# Sequence changes in a nanobody designed against a calcineurin-like phosphoesterase domain

The target is a calcineurin-like phosphoesterase domain-containing protein from Dothideomycetes incertae sedis.

Target sequence: MCLLGDIGLAKDEGLFIFLEKLLAGTPNLKIFYVMGNHEPYQISIQDTQSGFSAFEKSMTHQYDHRFILLDRKRFDSNETITVLGCTLWTSIMPSEILTVSSRLTDWNEIRGIKGWSVDDHLNAHKEDLTWLNQEVQKTNQTEPDRQIAILTYHSLATDPTANNSAHTGNDVKLGFVTDLSSQSCWTNPQVKLWAFGHNHYSCSYRDEANGKLVVSN

Starting nanobody, numbered sequentially: QVQLQESGGGLVQAGGSLRLSCAKSGRTFKNIVWGWFRQAPGKEREFVAAIMGKEGITNYADSVKGRFTILRDKGMNTAYLQMNSLEPEDTAVYYCAALPTDPGLTEYELFWGQGTQVTVSS

This is the structural model for those sequences.
């Protein structure tokens, strides 16, 4: 089971109770969890990371490592399949910030992420993307027979239909879609699957150029 | 409280240059997303240029790319629009916009200047 962000707030104990009930109620269920932009709402990124890390550690002891937090993390499912996961975030242009005031919630000190600036958001995107490219390149160089699945919260901009929807509307289409078409994390043939959570519509398609399976929701 | 005042507009011949300034007064902020917009008679206001972040990430309308440059001071009190190779189609009222983005803000408000006229004669 892949939970790809915006499942609940990390400040809410109910989120962790729900996650444990899923593990307890379903024998052998493995959960891959990617944090979205809402999980840290009303607390800090650091407190969110600490809360999820403590939960993962507790679930490792009680449920045989069946909960895996993917915060710039590699997990080898078996000898042939590697899972890479991170939030990814987005590249945001300043014109988009000036025209989309309702999307400023992430940076709101009360309703959004404590101490989280626009610069922190842009840096988080750069760091996640750099890590993802490095891990894919390293796997290609040292483990060329492995297959890679990438799990993120934010989506990529390689689907012509999604790109058209995200970029052709002139009333405040958001930059939640990043064009990754030139990045090694997309172009590397060992990457077979990319799944993402942040999308206002469900999709499942195979990229015609490279045969990668792209899945949302 | 924040107020924006544009200056540097005027009449210029085609091919000429102007530099617009936008002075911010009132509350001090460490981080501002600055923008320039323009409105020609009978047209809707359109985006021209914007700048944000410590590294100065910019974007421009296609119609002004390579001719216009947005700048700002490090103190976040002044933004500029350097306009080169001006064309008659650049004739408009130019508006400065500022959105403070400091960490810890509980509300976000976009501030606008009153506008400065730029007229490019052929």
């Amino acid at each position: 089971m892949c939970l790809l962000g915006d499942i609940g707030l990390a400040k809410d104990e109910g989120l962790f109770i729900f996650l444990e009930k899923l593990l307890a109620g379903t024998p052998n269920l493995k959960i891959f969890y990617v944090m979205g932009n809402h999980e840290p709402y009303q607390i800090s990124i650091q407190d969110t990371q600490s809360g999820f890390s403590a939960f993962e550690k507790s679930m490792t002891h009680q449920y045989d490592h069946r909960f895996i937090l993917l915060d710039r993390k590699r997990f080898d499912s078996n000898e042939t399949i590697t899972v890479l996961g991170c939030t990814l975030w987005t590249s945001i242009m300043p014109s988009e910030i000036l025209t989309v005031s309702s999307r400023l919630t992430d940076w709101n000190e009360i309703r959004g992420i404590k101490g989280w600036s626009v610069d922190d958001h842009l840096n988080a995107h750069k760091e996640d993307l750099t890590w993802l490219n490095q891990e894919v390149q390293k796997t290609n160089q040292t483990e060329p027979d492995r297959q890679i699945a990438i799990l993120t919260y934010h989506s990529l901009a390689t689907d012509p239909t999604a790109n058209n929807s995200a970029h052709t509307g002139n009333d405040v289409k958001l930059g939640f879609v990043t064009d990754l078409s030139s990045q090694s994390c997309w172009t590397n043939p060992q990457v077979k699957l990319w799944a993402f959570g942040h999308n206002h519509y469900s999709c499942s398609y195979r990229d015609e150029a490279n045969g990668k399976l792209v899945v949302s929701n | 409280q924040v107020q924006l005042q544009e200056s540097g507009g005027g009449l210029v011949q085609a091919g000429g240059s102007l530099r617009l300034s936008c002075a911010k007064s009132g509350r001090t902020f460490k981080n501002i997303v600055w923008g320039w917009f323009r409105q020609a008679p009978g047209k809707e206001r359109e985006f021209v240029a914007a700048i944000m972040g410590k590294e100065g990430i910019t974007n421009y309308a296609d119609s002004v790319k390579g001719r216009f440059t947005i700048l700002r001071d490090k103190g976040m009190n002044t933004a500029y629009l350097q306009m080169n190779s001006l064309e008659p189609e650049d004739t408009a009222v130019y508006y400065c916009a500022a959105l403070p983005t400091d960490p810890g803000l509980t509300e976000y408000e976009l501030f606008w200047g009153q506008g400065t006229q730029v007229t490019v004669s052929s």

All structures and binding outcomes described here are computational predictions, not observations.

## Step 1

Together, I to V at position 57 and L to W at position 99 greatly weaken the predicted interaction. Binder I57 in CDR2 only grazes the target, whereas L99 in CDR3 rests against target I97 and L104. The variant cannot be placed reliably. Tryptophan may crowd this hydrophobic patch, but neither change is tested alone.

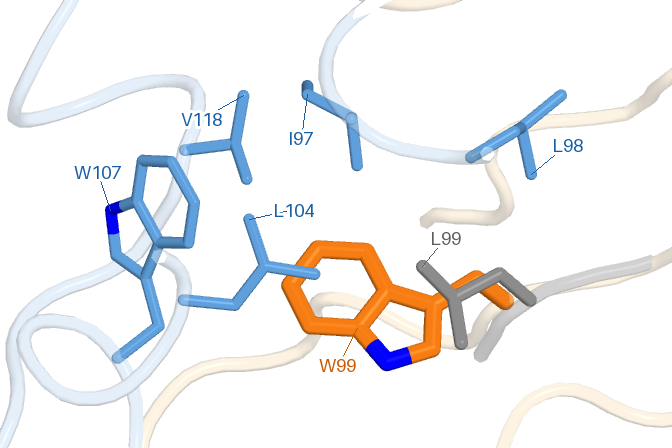
L to W at position 99 (old side chain gray, new orange), with target residues including I97 and L104 in blue. Each close-up shows one of several predicted models, with close polar atoms joined by dashes; a bond that most other predictions lack is treated as absent in the text.

## Step 2

Carrying I to T at position 51 and N to R at position 59, the binder is predicted to bind worse than the baseline. Binder I51 is peripheral, but N59 hydrogen-bonds to the backbone and side chain of target S95. Arginine may be too long for these bonds, although the paired changes and an uncertain pose leave the cause open.

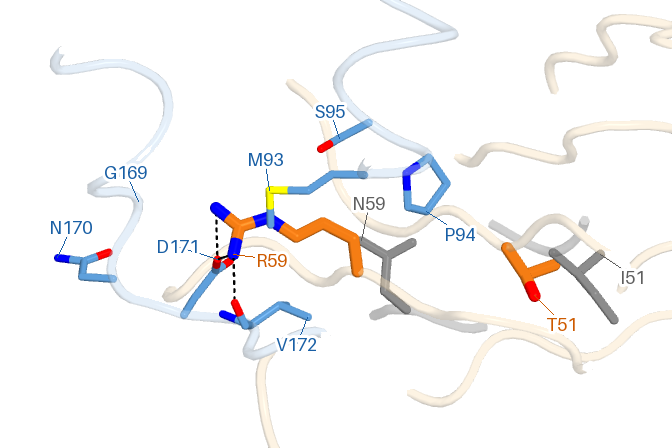
I to T at position 51 and N to R at position 59, with target M93, P94 and S95.

## Step 3

The variant with A to L at position 50 and M to S at position 52 is a far weaker predicted binder than the baseline. Both original residues meet target P94, and binder M52 also reaches target M93, I97, V118 and L122. No reliable pose emerges. Crowding by leucine, lost hydrophobic coverage with serine, or both could be responsible.

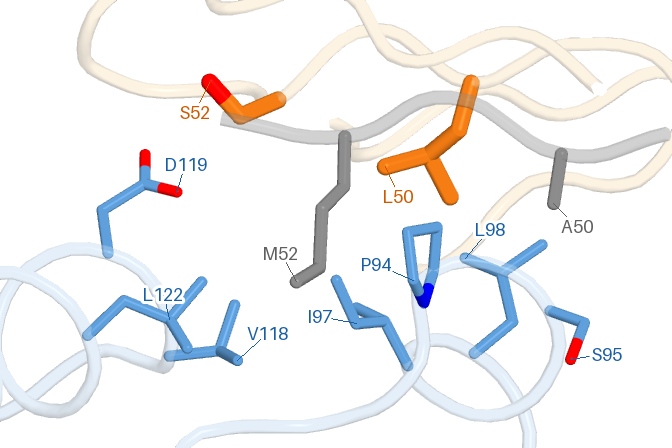
A to L at position 50 and M to S at position 52, with target P94, I97 and L122.

## Step 4

If N to Q at position 59 is applied, predicted binding stays about flat. Glutamine keeps both hydrogen bonds to target S95, suggesting room for a slightly longer amide. The starting design remains the baseline.

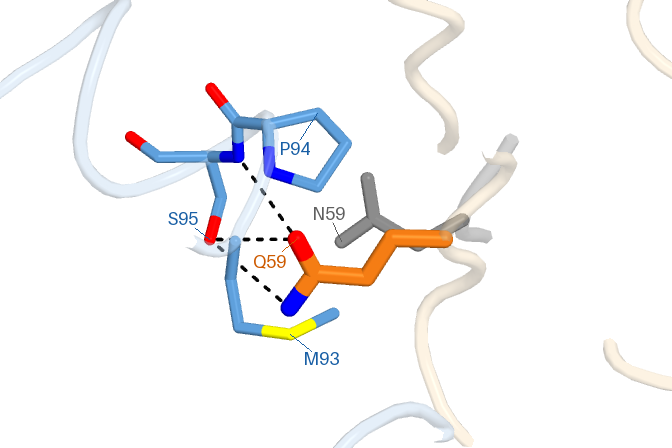
N to Q at position 59, with target M93, P94 and S95.

## Step 5

Combining V to R at position 33 with L to F at position 105 sharply weakens the modelled interaction. Binder V33 in CDR1 lies against target P94, I97 and L98, while binder L105 pairs its backbone with that of target E109. The variant's pose is unresolved. Burying a charge among nonpolar residues is plausibly costly, but phenylalanine may also contribute.

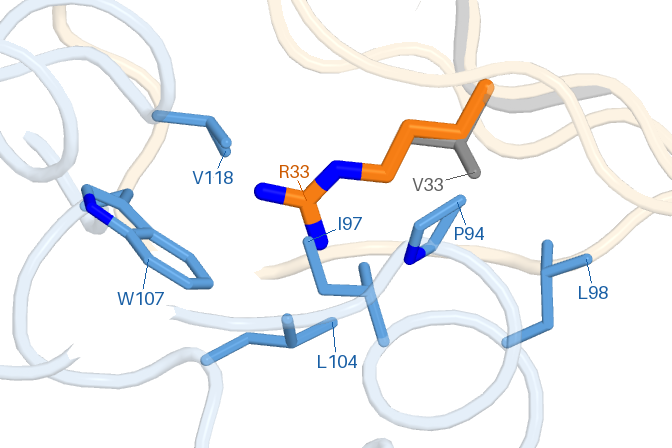
V to R at position 33, overlaid on the earlier pose, with target P94, I97 and L98.

## Step 6

With N to L at position 59 and Y to W at position 108, the binder is expected to bind far worse than the baseline. Leucine cannot make side-chain hydrogen bonds to target S95. Binder Y108 contacts target L104, W107 and N108 and hydrogen-bonds to the W107 backbone, a fit that tryptophan may disturb. The new pose is unreliable, and neither change can be singled out.

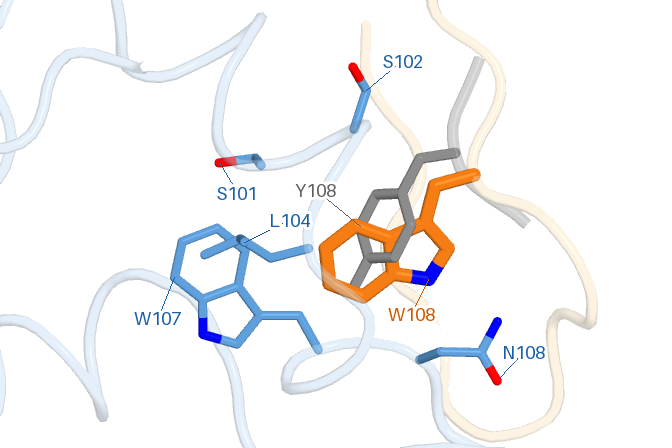
Y to W at position 108, with target L104, W107 and N108.

## Step 7

The variant with P to R at position 103 is a stronger predicted binder than the baseline. This CDR3 proline touches target S117, whereas arginine forms a salt bridge with target D120 and hydrogen-bonds to the backbone of target G115. The long, positive side chain probably complements the acidic site. The change is carried forward.

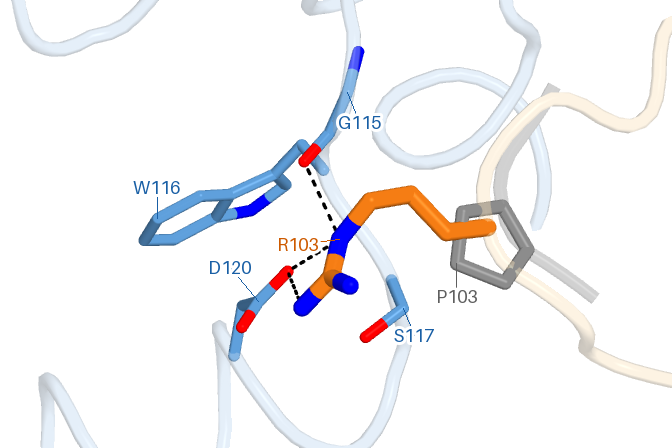
P to R at position 103, with target G115, S117 and D120.

## Step 8

If M to Y at position 52 is introduced, computed binding is essentially unchanged. Tyrosine gains contact with target V118 and a hydrogen bond to target D119, but gives up methionine's contacts with target I92, M93 and I97. These effects may cancel, and the change is not kept.

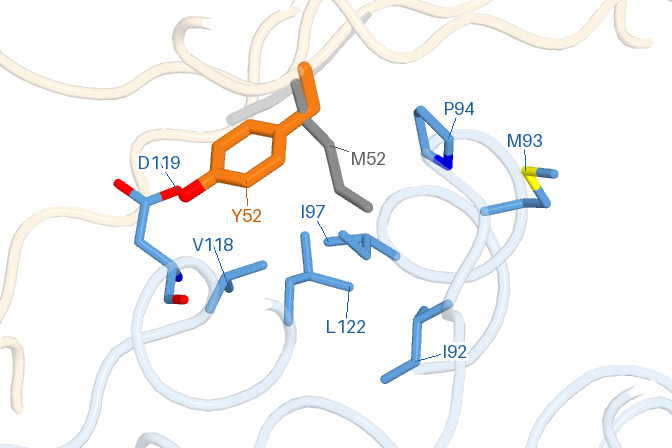
M to Y at position 52, with target I97, V118 and D119.

## Step 9

Changing R to N at position 103 weakens the predicted interaction. Short, neutral asparagine only brushes target W116 and S117, losing the bonds to target G115 and D120. Binder Y108 also loses its hold on target W107. Reach and charge both appear useful, and arginine stays.

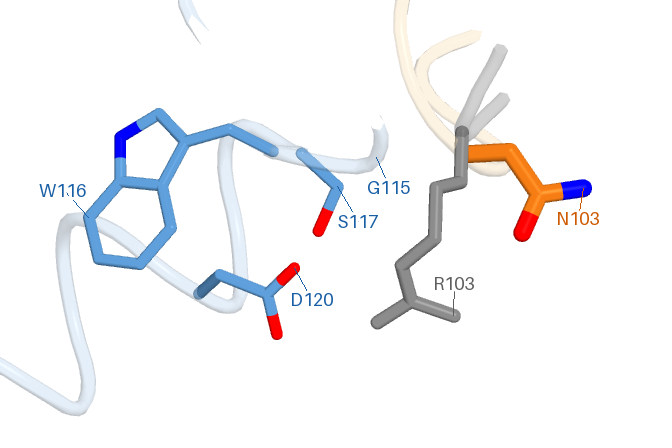
R to N at position 103, with target G115, S117 and D120.

## Step 10

Carrying N to D at position 59, the binder is predicted to bind better than the baseline. Aspartate stays against target M93 and P94 and packs against target S95, keeping the bond to its side chain, though not to its backbone in this model. A carboxylate may accept the serine's hydrogen bond more strongly, but the contacts do not clearly explain the gain. The change joins the baseline.

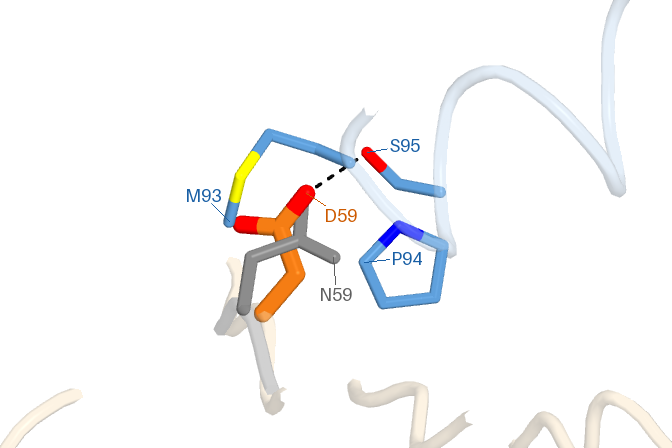
N to D at position 59, with target M93, P94 and S95.

## Step 11

The variant with M to Y at position 52, now alongside binder D59, is about equal to the baseline in predicted binding. Tyrosine again trades contacts with target M93 and I97 for contact with V118 and a hydrogen bond to D119, apparently an even exchange. Methionine stays.

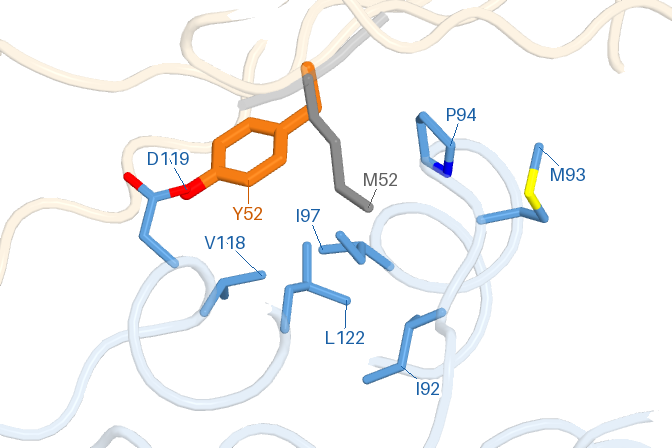
M to Y at position 52, with target M93, I97 and D119.

## Step 12

If M to A at position 52 and G to Y at position 53 are applied together, predicted binding goes up. Alanine retains only the contact with target P94. Where glycine hardly reaches target D119, tyrosine lies against target I97, V118, D119 and L122 and hydrogen-bonds to the I92 backbone. The backbone of binder K54 also gains a bond to target D119. Alanine may make room for the ring, though the two contributions are not separated. Both changes are kept.

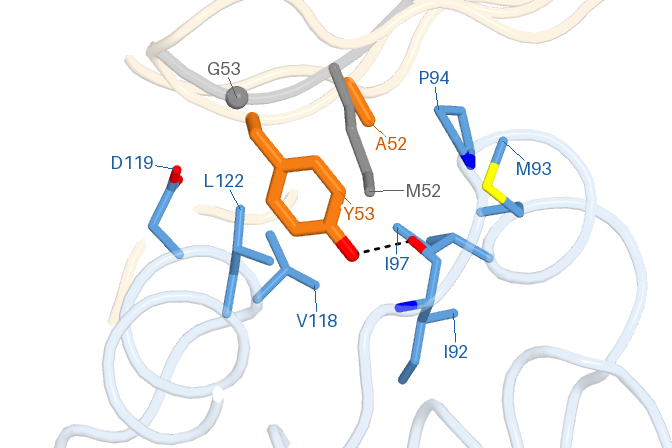
M to A at position 52 and G to Y at position 53, with target I92, I97, V118 and L122.

## Step 13

Changing G to Y at position 104 weakens the computed interaction. Glycine only skims target E109, while tyrosine contacts target E109 and G115. However, binder Y53 and K54 lose target D119, which bonds instead to binder N31 and T101. Added bulk in CDR3 may therefore unsettle CDR2. Glycine is retained.

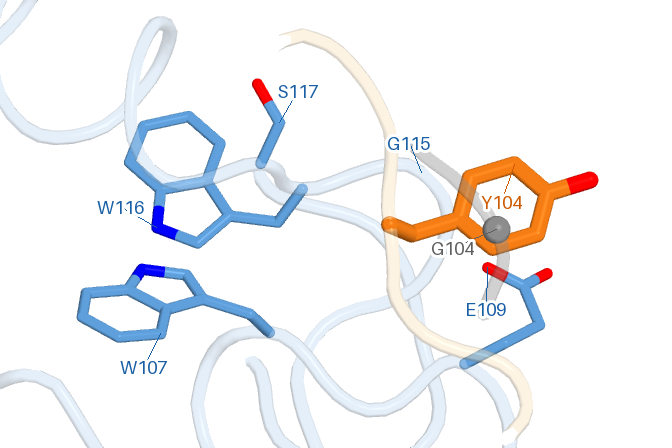
G to Y at position 104, with target E109 and G115.

## Step 14

With T to P at position 106, the binder is expected to bind much like the baseline. Threonine touches target I110 and bonds through its backbone to target N108. Proline instead takes over from binder L105 in pairing with the backbone of target E109, and binder Y108 moves its hydrogen bond from target W107 to V118. The new bonds seem to offset those lost, and the change is not kept.

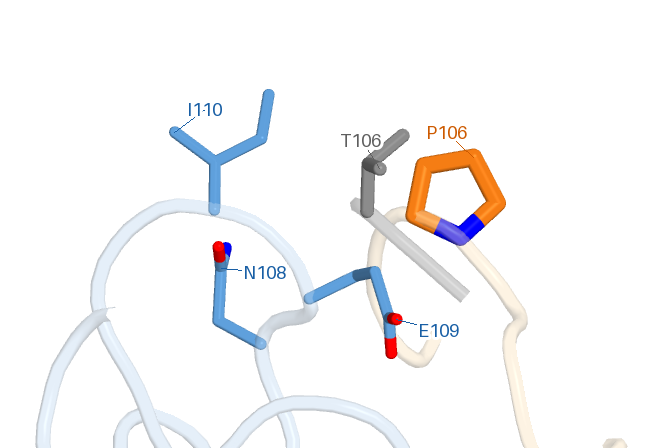
T to P at position 106, with target N108, E109 and I110.

## Step 15

The variant with Y to L at position 53 and T to Y at position 58 is a weaker predicted binder than the baseline. Leucine still touches target D119 and L122, but loses I97, V118 and the hydrogen bond to I92. Binder K54 also releases target D119. Binder position 58 is marginal before and after, so losing the ring at position 53 is the likelier, though unproven, cause.

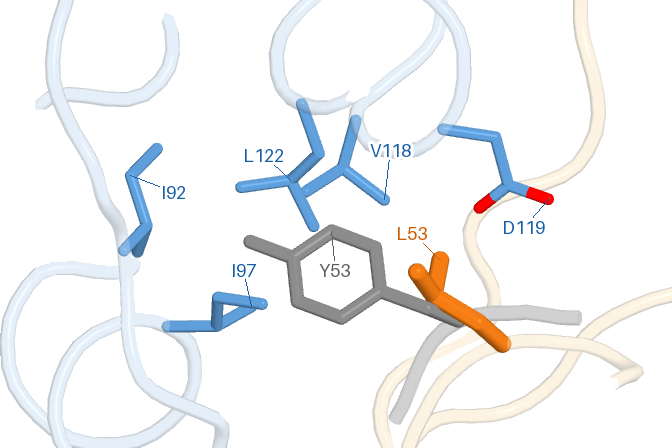
Y to L at position 53, with target I92, D119 and L122.

## Step 16

If Y to M at position 53 and G to L at position 104 are applied, modelled binding goes down. The pose shifts, and methionine holds none of tyrosine's contacts, while leucine meets target G115, W116 and S117. Binder K54 loses target D119, and binder E55 loses its salt bridge with target K126. Either change could drive this, and neither is kept.

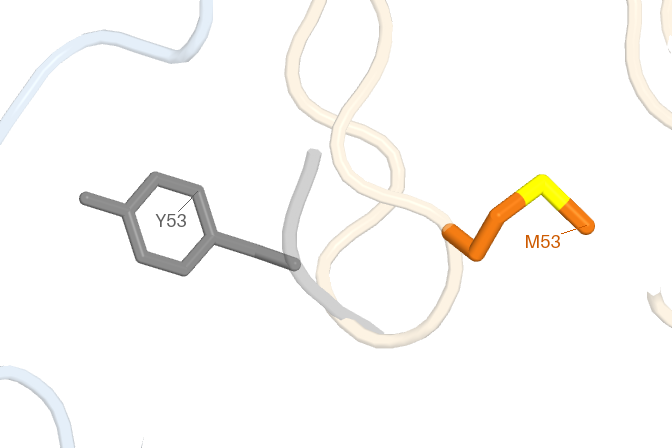
Y to M at position 53, with the old binder overlaid on the new pose and no target residue near enough to draw.

## Step 17

Changing R to K at position 103 leaves the predicted interaction about the same. Lysine loses the hydrogen bond to target G115 but preserves the salt bridge with target D120, suggesting that the charge pair matters more. The baseline keeps arginine.

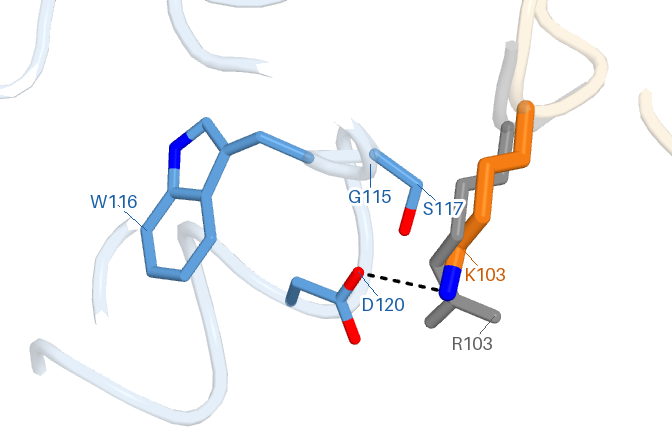
R to K at position 103, with target G115, S117 and D120.

## Final design and target preferences

The best design carries M to A at position 52, G to Y at position 53, N to D at position 59 and P to R at position 103. It is predicted to bind far better than the starting design, with a confidently modelled interface.

Final sequence: QVQLQESGGGLVQAGGSLRLSCAKSGRTFKNIVWGWFRQAPGKEREFVAAIAYKEGITDYADSVKGRFTILRDKGMNTAYLQMNSLEPEDTAVYYCAALPTDRGLTEYELFWGQGTQVTVSS

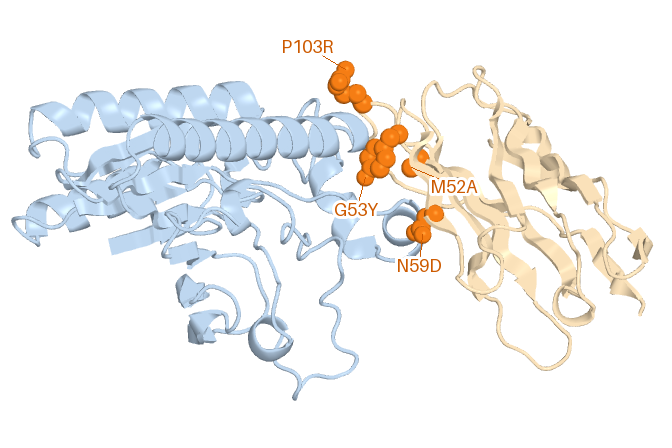
The final complex, with the target pale blue, the binder pale orange and the changed side chains as orange spheres.

In CDR2, the predictions favor tyrosine at position 53, paired with alanine at 52, to cover target I97, V118 and L122 and bond to the I92 backbone. At position 59 they favor a compact hydrogen-bond acceptor for target S95, with aspartate the best of those tried. In CDR3, they favor a long, positive side chain at position 103 to pair with target D120.

Binder V33, F37, A50, L99 and Y108 supply the surrounding nonpolar contacts, and the backbone at binder positions 105 and 106 bonds to target E109 and N108. The predictions disfavor a short, neutral residue at binder position 103 and bulk at 104. More tentatively, because these changes come only in pairs, they also argue against charge at 33, larger side chains at 50, 99 or 108, arginine or leucine at 59, and loss of the ring at 53.